# Substitutions in a minibinder against NATD1

Our target was protein NATD1 from Photinus pyralis: MSFLTKNVAQNLLYFLKKVHLPPGIWNQFLLEHDAVKHMFFMEVENAKIALFYSKTGDVFRLEYIKVPPNLQRRGFGRILAKETFKYIAMNNYKMSISCRFIKKIFEENKGDYKQFYIE

We began with this 90-residue minibinder: DIISEERFLKVFNALKGAVKQLINFIKTAKSKGLLTKKEHKELSSLLKFLLRIAMNYFEYYKDQLSSKTRERVRKEIRKLVKEVREAVNN

Predicted complex (target, then binder):
Amino acid sequence: MSFLTKNVAQNLLYFLKKVHLPPGIWNQFLLEHDAVKHMFFMEVENAKIALFYSKTGDVFRLEYIKVPPNLQRRGFGRILAKETFKYIAMNNYKMSISCRFIKKIFEENKGDYKQFYIE
Amino acid sequence: DIISEERFLKVFNALKGAVKQLINFIKTAKSKGLLTKKEHKELSSLLKFLLRIAMNYFEYYKDQLSSKTRERVRKEIRKLVKEVREAVNN
Repeated sequence: MSFLTKNVAQNLLYFLKKVHLPPGIWNQFLLEHDAVKHMFFMEVENAKIALFYSKTGDVFRLEYIKVPPNLQRRGFGRILAKETFKYIAMNNYKMSISCRFIKKIFEENKGDYKQFYIE
Repeated sequence: DIISEERFLKVFNALKGAVKQLINFIKTAKSKGLLTKKEHKELSSLLKFLLRIAMNYFEYYKDQLSSKTRERVRKEIRKLVKEVREAVNN
């Protein structure tokens, strides 16, 4: 990290500490994107959770989430879906959703991402 | 955690202000030729991180907000997303 960026990061961290954010906001699960395998993924407890898509132009069709059995029903699929929505929004892509579970999570966010949704 | 709408907005507006300040810093430094490609990439990553914190803060408390305030903040976040994208891509 460059000297300039290190100084900016230090000032930012000091600011964030000062505003006293709840611990859950500091989500440490880093969304990764493998465009070759057409997936978004996270490493959780030495395992991988993944969301698979197909893509046409700038539209990601979100198709299913794969969560290992020992991680199921612990909220990780929900986190992965939400982080994928944030990624699409932050990069101004579009999405459609063919998976019932992912669609449920999308609808629960009460229009937070609807401008990026097609169909 | 329980938060008043007044305290939520105070913190959210501080986060929004920090995002806008970093956007302005990046745009200004870039326009003056003061950023390498590496520095711009690193600062863009910090900007995206800060935006994510603001979005997570809203998500954490959104169900405790009035419907009117919730929709206002959603609009503000959508505007921030566009501004961040411009600073990252330019």

Every structure and binding effect here was inferred by computation, and none was measured.

## Round 1: L50W and Y60M

For L50W with Y60M, predicted binding was far lower. In the starting design, our baseline, both positions faced the target from helix 2: Leu50 lay against target Leu12, and Tyr60 against target Pro22 and Ile25. The variant could not be placed reliably. Tryptophan may have been too bulky, or methionine a poor replacement for the ring, but the pair did not separate those possibilities. We kept neither.

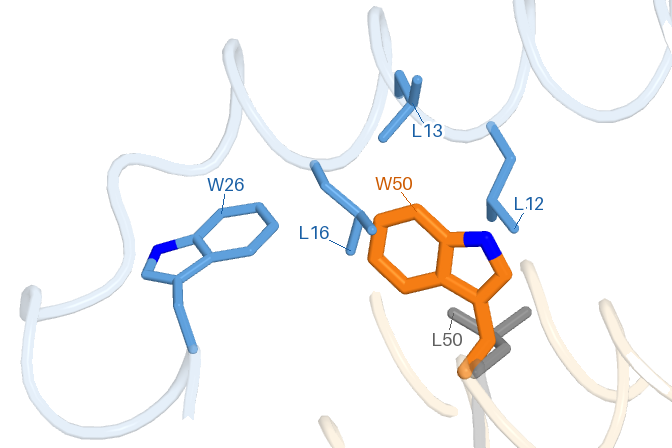
L50W overlaid on the baseline pose, with the old side chain gray, the new one orange, and target Leu12, Leu13, Leu16 and Trp26 blue. Dashes in these pictures mark polar contacts in a single prediction; the text counts only contacts that most of the models share.

## Round 2: E42S and F49V

With E42S and F49V present, the binder's hold was expected to loosen. On helix 2, Glu42 had touched target Met1 and hydrogen-bonded to target Ser2 and Thr5, whereas serine only rested against Thr5. Valine lost Phe49's faint contact with target Leu12 and Leu16. Farther along, binder Ile53 gained target Leu16, but binder Glu59 lost its salt bridges to target Lys82 and Lys86. Neither substitution could be blamed alone, and both were dropped.

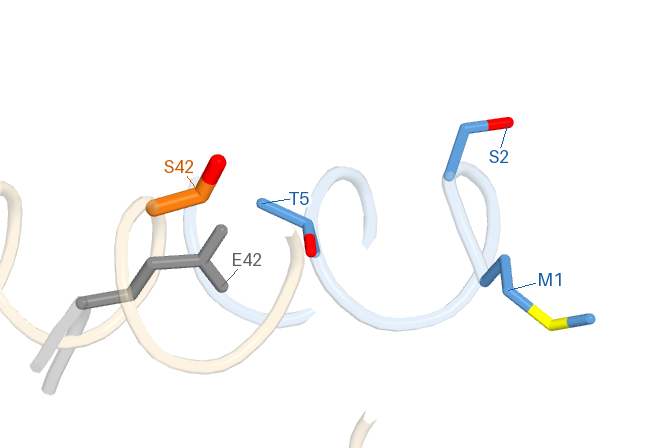
E42S beside target Met1, Ser2 and Thr5.

## Round 3: I53S and E59T

The I53S and E59T variant showed greatly reduced binding in the prediction, so the baseline stood. On helix 2, Ile53 had met target Ile25, and Glu59 had paired with target Lys82 and Lys86. Removing a hydrophobic side chain and a negative charge together was plausibly too much, though we had no dependable structure to check.

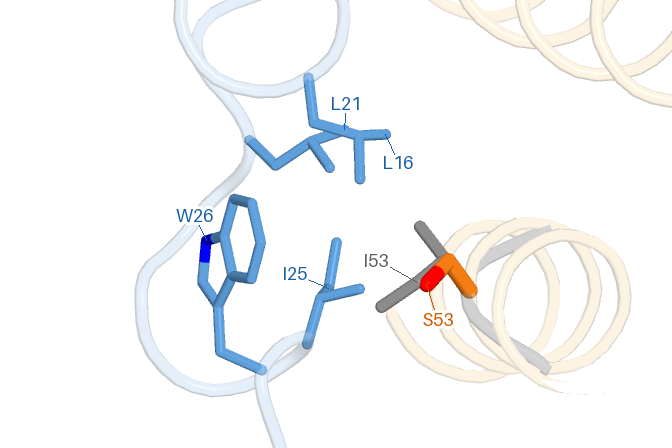
I53S overlaid on the baseline pose, with target Leu16, Leu21, Ile25 and Trp26.

## Round 4: E42I

Modelling E42I suggested essentially unchanged binding. Isoleucine stayed against target Thr5 but gave up glutamate's hydrogen bonds and its contact with target Met1. Meanwhile, binder Glu39 picked up contacts with target Ser2 and Thr5, including a hydrogen bond to Ser2. That neighbouring acid may have covered the loss. We stayed with Glu42.

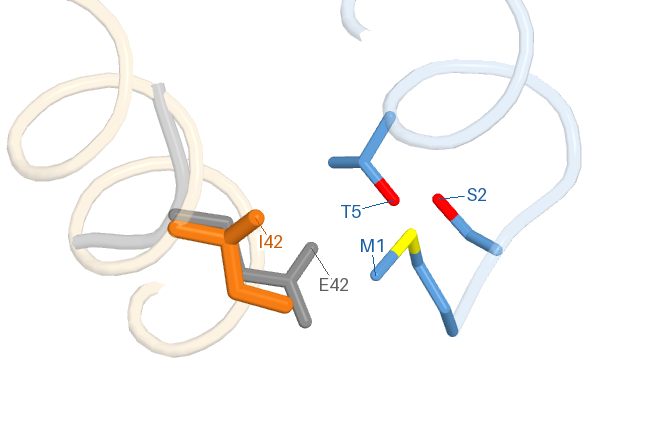
E42I beside target Met1, Ser2 and Thr5.

## Round 5: L35K

For L35K, computed binding was steady. Leu35 sat in a binder loop and only grazed target Leu4, as did the lysine, while binder Glu39 gained a contact with target Ser2. The position seemed peripheral enough to accept a charge, and we left it as leucine.

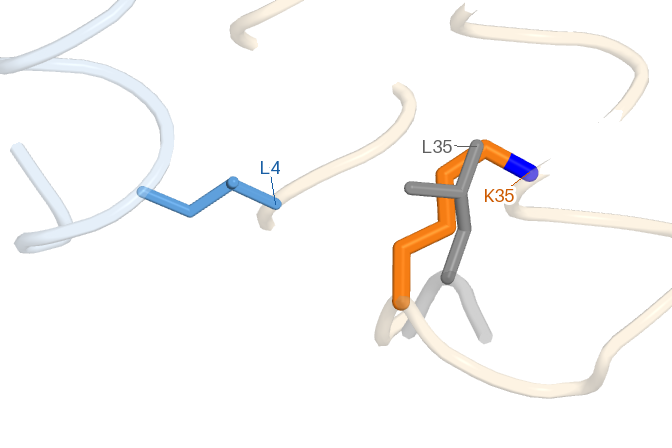
L35K near target Leu4.

## Round 6: Y57E

Once Y57E was present, the binder's hold was predicted to loosen sharply. Tyr57, on helix 2, had covered target Leu21, Pro22 and Ile25, and the variant had no trustworthy bound arrangement. Here a single substitution was responsible. The likely reason was that glutamate removed a broad ring and brought a charge, which is costly to take out of water, to a hydrophobic patch. Tyr57 stayed.

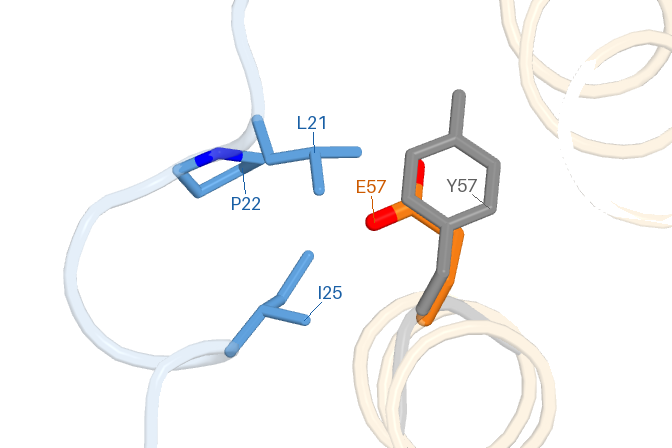
Y57E overlaid on the baseline pose, with target Leu21, Pro22 and Ile25.

## Round 7: A14I

The A14I variant showed about the same predicted binding. On helix 1, isoleucine leaned on target Phe15 just as alanine had, but neighbouring binder Leu15 lost its own contact with that ring. The larger side chain apparently traded one contact for another, and we did not carry it forward.

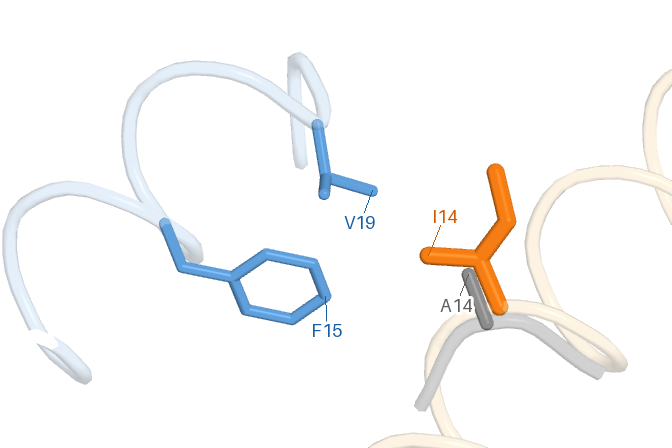
A14I beside target Phe15 and Val19.

## Round 8: I53Y and R74Y

Modelling I53Y with R74Y suggested much poorer binding. Binder Ile53 had rested on target Ile25, while Arg74, on helix 3, had touched target Gly111 and formed a salt bridge with target Asp112. Tyrosine might have fitted badly at 53, and it could not supply the positive charge at 74. Without a reliable placement for the variant, the cause remained open. We discarded both.

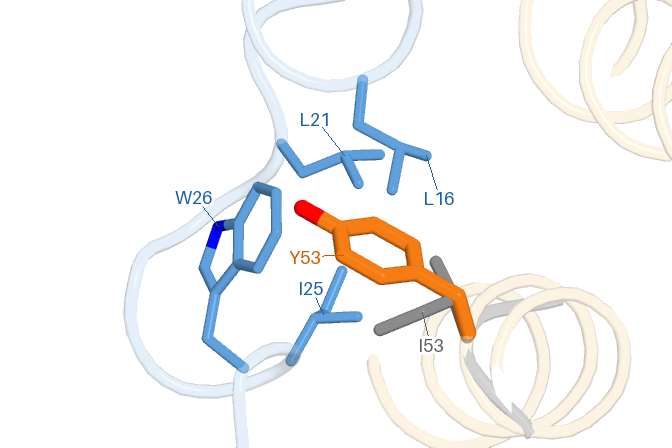
I53Y overlaid on the baseline pose, with target Leu16, Leu21, Ile25 and Trp26.

## Round 9: F49M

For F49M, predicted binding stayed level. Binder Phe49 had only brushed target Leu12 and Leu16, and methionine made no lasting contact. The packing nearby shifted: binder Ile53 exchanged target Ile25 for Leu16, and binder Leu50 lost target Leu12. This stretch of helix 2 seemed to tolerate some rearrangement, but the baseline remained as it was.

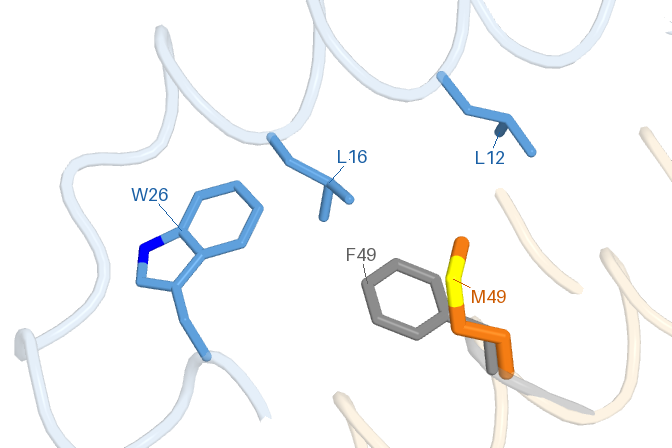
F49M near target Leu12, Leu16 and Trp26.

## Round 10: F25Y and Y61P

With F25Y and Y61P in place, the hold was expected to weaken. Phe25, on helix 1, had contacted target Leu4, and Tyr61, on helix 2, had contacted target Pro22. The variant's position on the target was uncertain. Proline lacks the backbone hydrogen that a helix uses for bonding, which made it a reasonable suspect, although the new hydroxyl at 25 could also have mattered. Neither was kept.

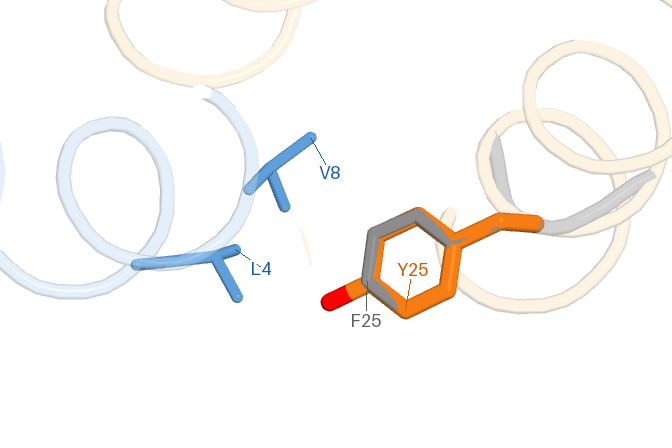
F25Y overlaid on the baseline pose, with target Leu4 and Val8.

## Round 11: E71M

The E71M variant showed no real change in computed binding. Neither glutamate nor methionine at this helix 3 position made a persistent contact with the target, so the added hydrophobic surface presumably had no partner. We retained Glu71.

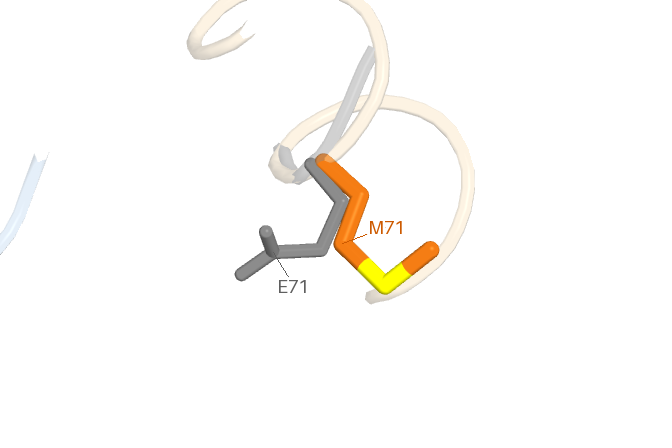
E71M, with the earlier binder overlaid on the new pose and no target residue near enough to draw.

## Round 12: L50M and R74Q

Modelling L50M with R74Q suggested similar binding, although a good deal moved. Binder Met50 reached target Phe15 and Leu16 as well as Leu12, while Gln74 left target Gly111 and Asp112 for Met90. Binder Lys48 gained target Leu30 and a salt bridge to target Glu32, and binder Phe49 met target Trp26.

Against that, the salt bridges from binder positions 59 and 74 disappeared, as did the hydrogen bond from binder Asn56 to target Lys86. Gains and losses may have cancelled, which would mean those salt bridges were replaceable. The baseline stood.

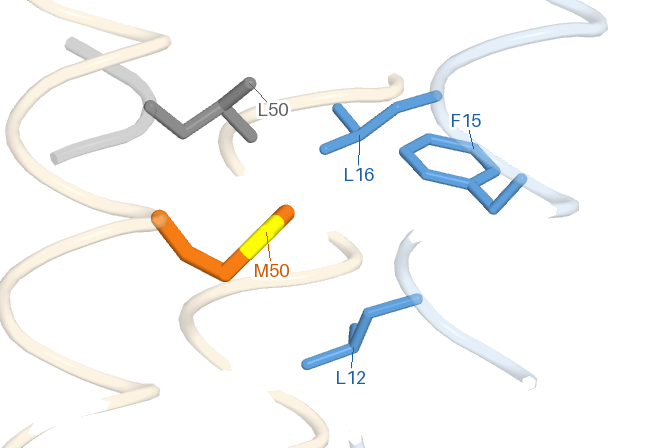
L50M beside target Leu12, Phe15 and Leu16.

## Round 13: Y57F and S67E

For Y57F with S67E, predicted binding was steady. Binder Phe57 kept target Leu21 and Ile25, though not Pro22, and position 67 on helix 3 had no stable contact before or after. Binder Lys62 and Val81 gained packing against target Asp112 and Met90, respectively. Set beside Y57E, this suggested that the ring at 57 mattered more than its hydroxyl. We adopted neither substitution.

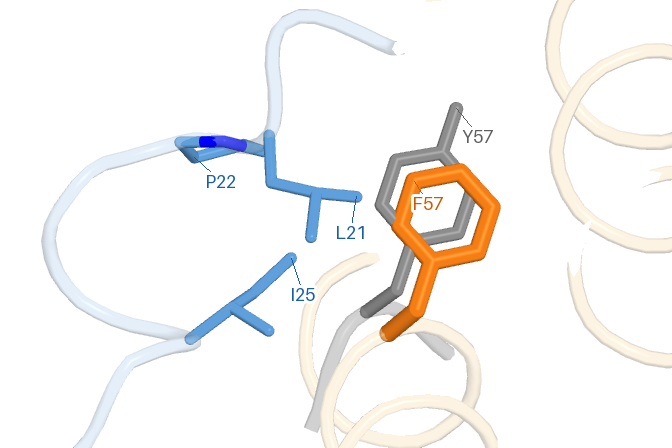
Y57F beside target Leu21, Pro22 and Ile25.

## Round 14: R78N

With R78N present, the binder's grip was expected to hold. Arg78, on helix 3, had lain against target Gln115, whereas the shorter asparagine scarcely reached that residue or target Asp112. Binder Lys48 gained a hydrogen bond to target Asn91. Either the arginine contact was worth little or the new bond offset it. We were still working from the starting design.

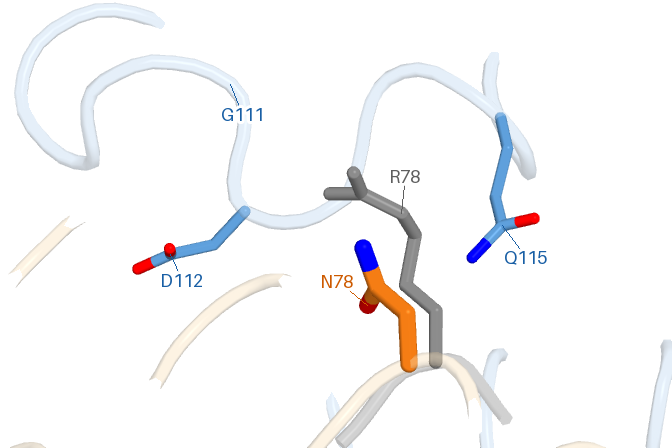
R78N near target Gly111, Asp112 and Gln115.

## Round 15: V11K and R52Y

The V11K and R52Y variant showed greatly improved binding in the prediction. Both original residues had been marginal, with Val11 on helix 1 skimming target Val19 and Leu21, and Arg52 on helix 2 just reaching target Glu83. Now Lys11 lay against target Val19 and hydrogen-bonded to the backbone of Val19 and His20. Tyr52 hydrogen-bonded to target Glu83 and settled against Glu83, Lys86 and Met90. Binder Leu15 also gained target Leu21, and binder Tyr60 gained target Gly24.

Why might these have suited the target? Lysine has the reach to meet backbone carbonyls left free where a helix ends, and tyrosine offers a broad surface together with a hydrogen-bonding tip. We could not divide the credit, and both entered the new baseline.

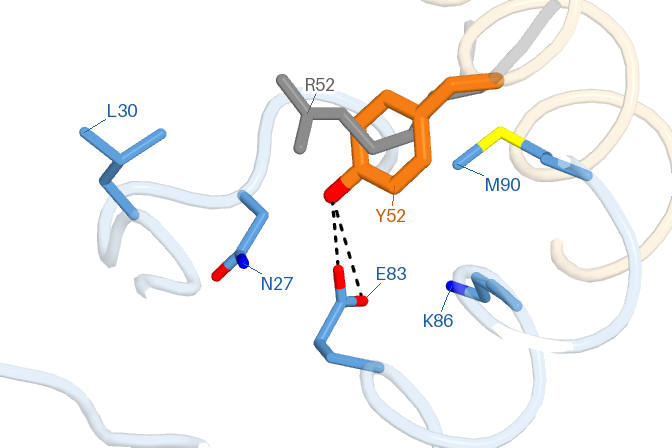
R52Y among target Asn27, Leu30, Glu83, Lys86 and Met90.

## Round 16: R85N

Modelling R85N on that baseline suggested better binding. Arg85, on helix 3, had rested against target Asn92. Asparagine instead touched target Asn91 and hydrogen-bonded to the backbone of target Met90. Its short amide seemed well matched to the end of that target helix. R85N joined V11K and R52Y in the baseline.

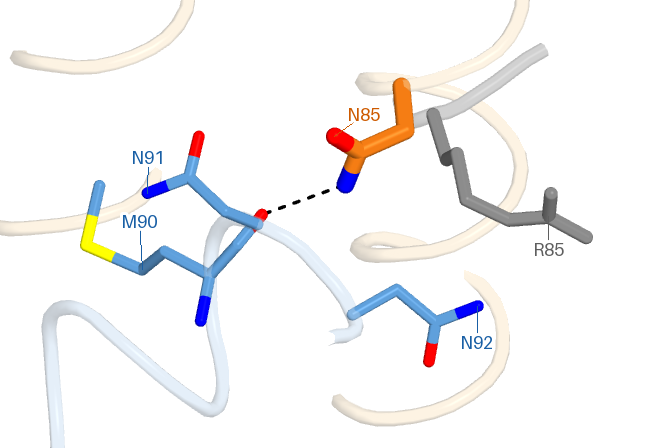
R85N beside target Met90, Asn91 and Asn92.

## Round 17: A14L

For A14L, computed binding was about the same. Leucine contacted target Phe15 as alanine had, and distant binder Arg74 added packing against target Asp112. As with isoleucine earlier, extra bulk at this helix 1 position brought no evident benefit, so Ala14 stayed.

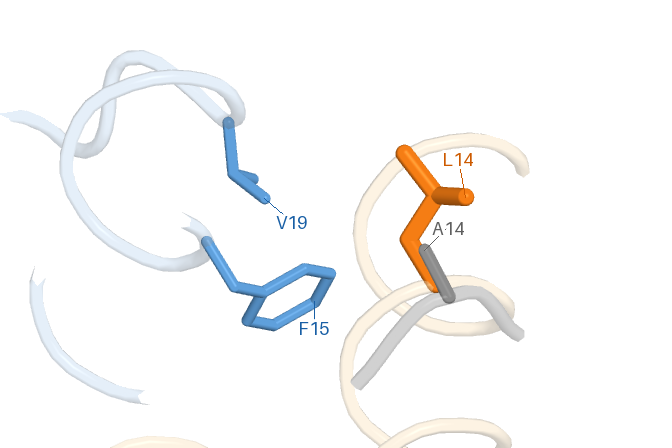
A14L beside target Phe15 and Val19.

## Round 18: Q21A

With Q21A in place, the hold was predicted to stay much as it was. Neither glutamine nor alanine at this helix 1 position consistently touched the target, which probably explained the indifference. We did not keep the substitution.

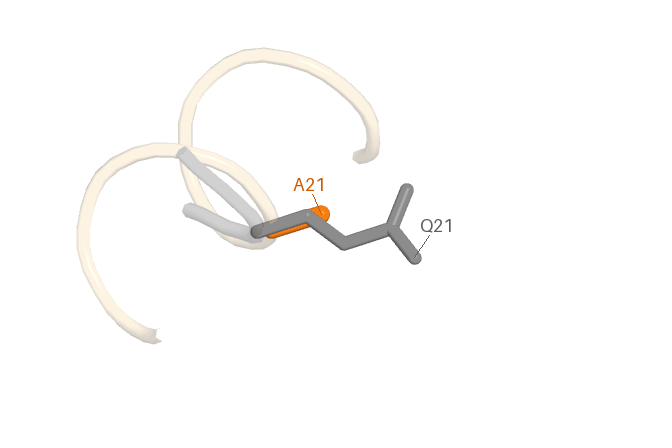
Q21A, with no target residue near enough to draw.

## Round 19: I53F and Y60Q

The I53F and Y60Q variant showed far weaker predicted binding. On helix 2, Phe53 kept isoleucine's contacts with target Ile25 and Trp26 and added Leu16. However, Tyr60 had covered target Pro22, Gly24 and Ile25, and glutamine only grazed Pro22 and Ile25. Binder Leu15 also lost target Phe15, and binder Leu46 lost target Thr5. The missing ring at 60 could have been the problem, or the larger residue at 53 could have pushed neighbouring surfaces apart. Both were rejected.

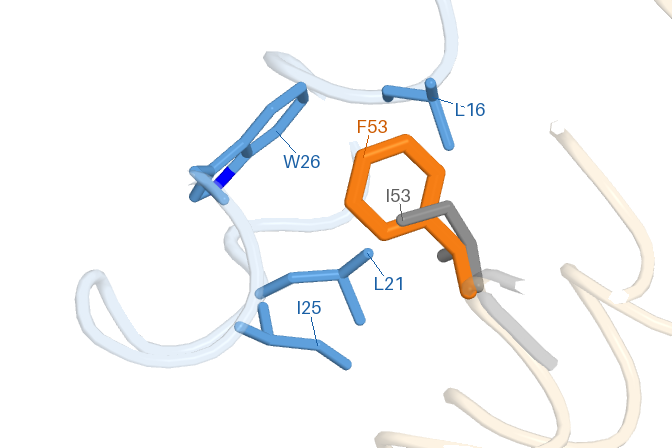
I53F among target Leu16, Leu21, Ile25 and Trp26.

## The design with V11K, R52Y and R85N

The best design overall carried V11K, R52Y and R85N. It had a confidently modelled interface and was predicted to bind far better than the starting design.

Its sequence was: DIISEERFLKKFNALKGAVKQLINFIKTAKSKGLLTKKEHKELSSLLKFLLYIAMNYFEYYKDQLSSKTRERVRKEIRKLVKEVNEAVNN

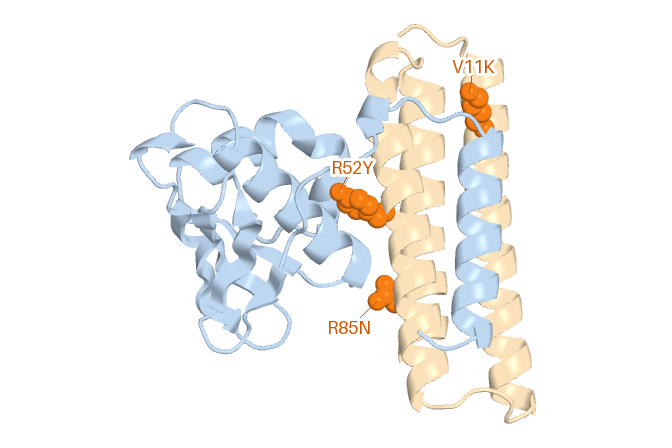
The whole final complex, with the target pale blue, the binder pale orange and the side chains that differ from the start as orange spheres.

## What NATD1 wanted from a binder

The predictions favored a hydrophobic face along the target's N-terminal region. Binder Leu43, Leu46 and Leu50 followed the target helix from Thr5 to Leu12, while binder Ala14, Leu15 and Ala18 met target Phe15. Binder Ile53, Tyr57, Tyr60 and Tyr61 covered the target stretch from Leu21 to Trp26. The clearest preference there was for an aromatic ring at 57 over an acid.

Around that face, they favored side chains that combined packing with hydrogen bonds: lysine at 11 and tyrosine at 52, tested together, for target Val19, His20 and Glu83, and asparagine at 85 for the backbone of target Met90. Complementary charges remained in the final design, with binder Glu59 facing target Lys82 and Lys86, and binder Lys62 and Arg74 facing target Asp112, though the bridges from 59 and 74 appeared exchangeable for other contacts.

The predictions argued against glutamate at 57. Every pair that replaced binder Ile53 or Tyr60 also fared far worse, and the pairs containing Pro61 or Ser42 fared worse, although none of those substitutions was tested alone. Extra bulk at 14 and substitutions at the outlying positions 21, 35 and 71 offered no predicted gain.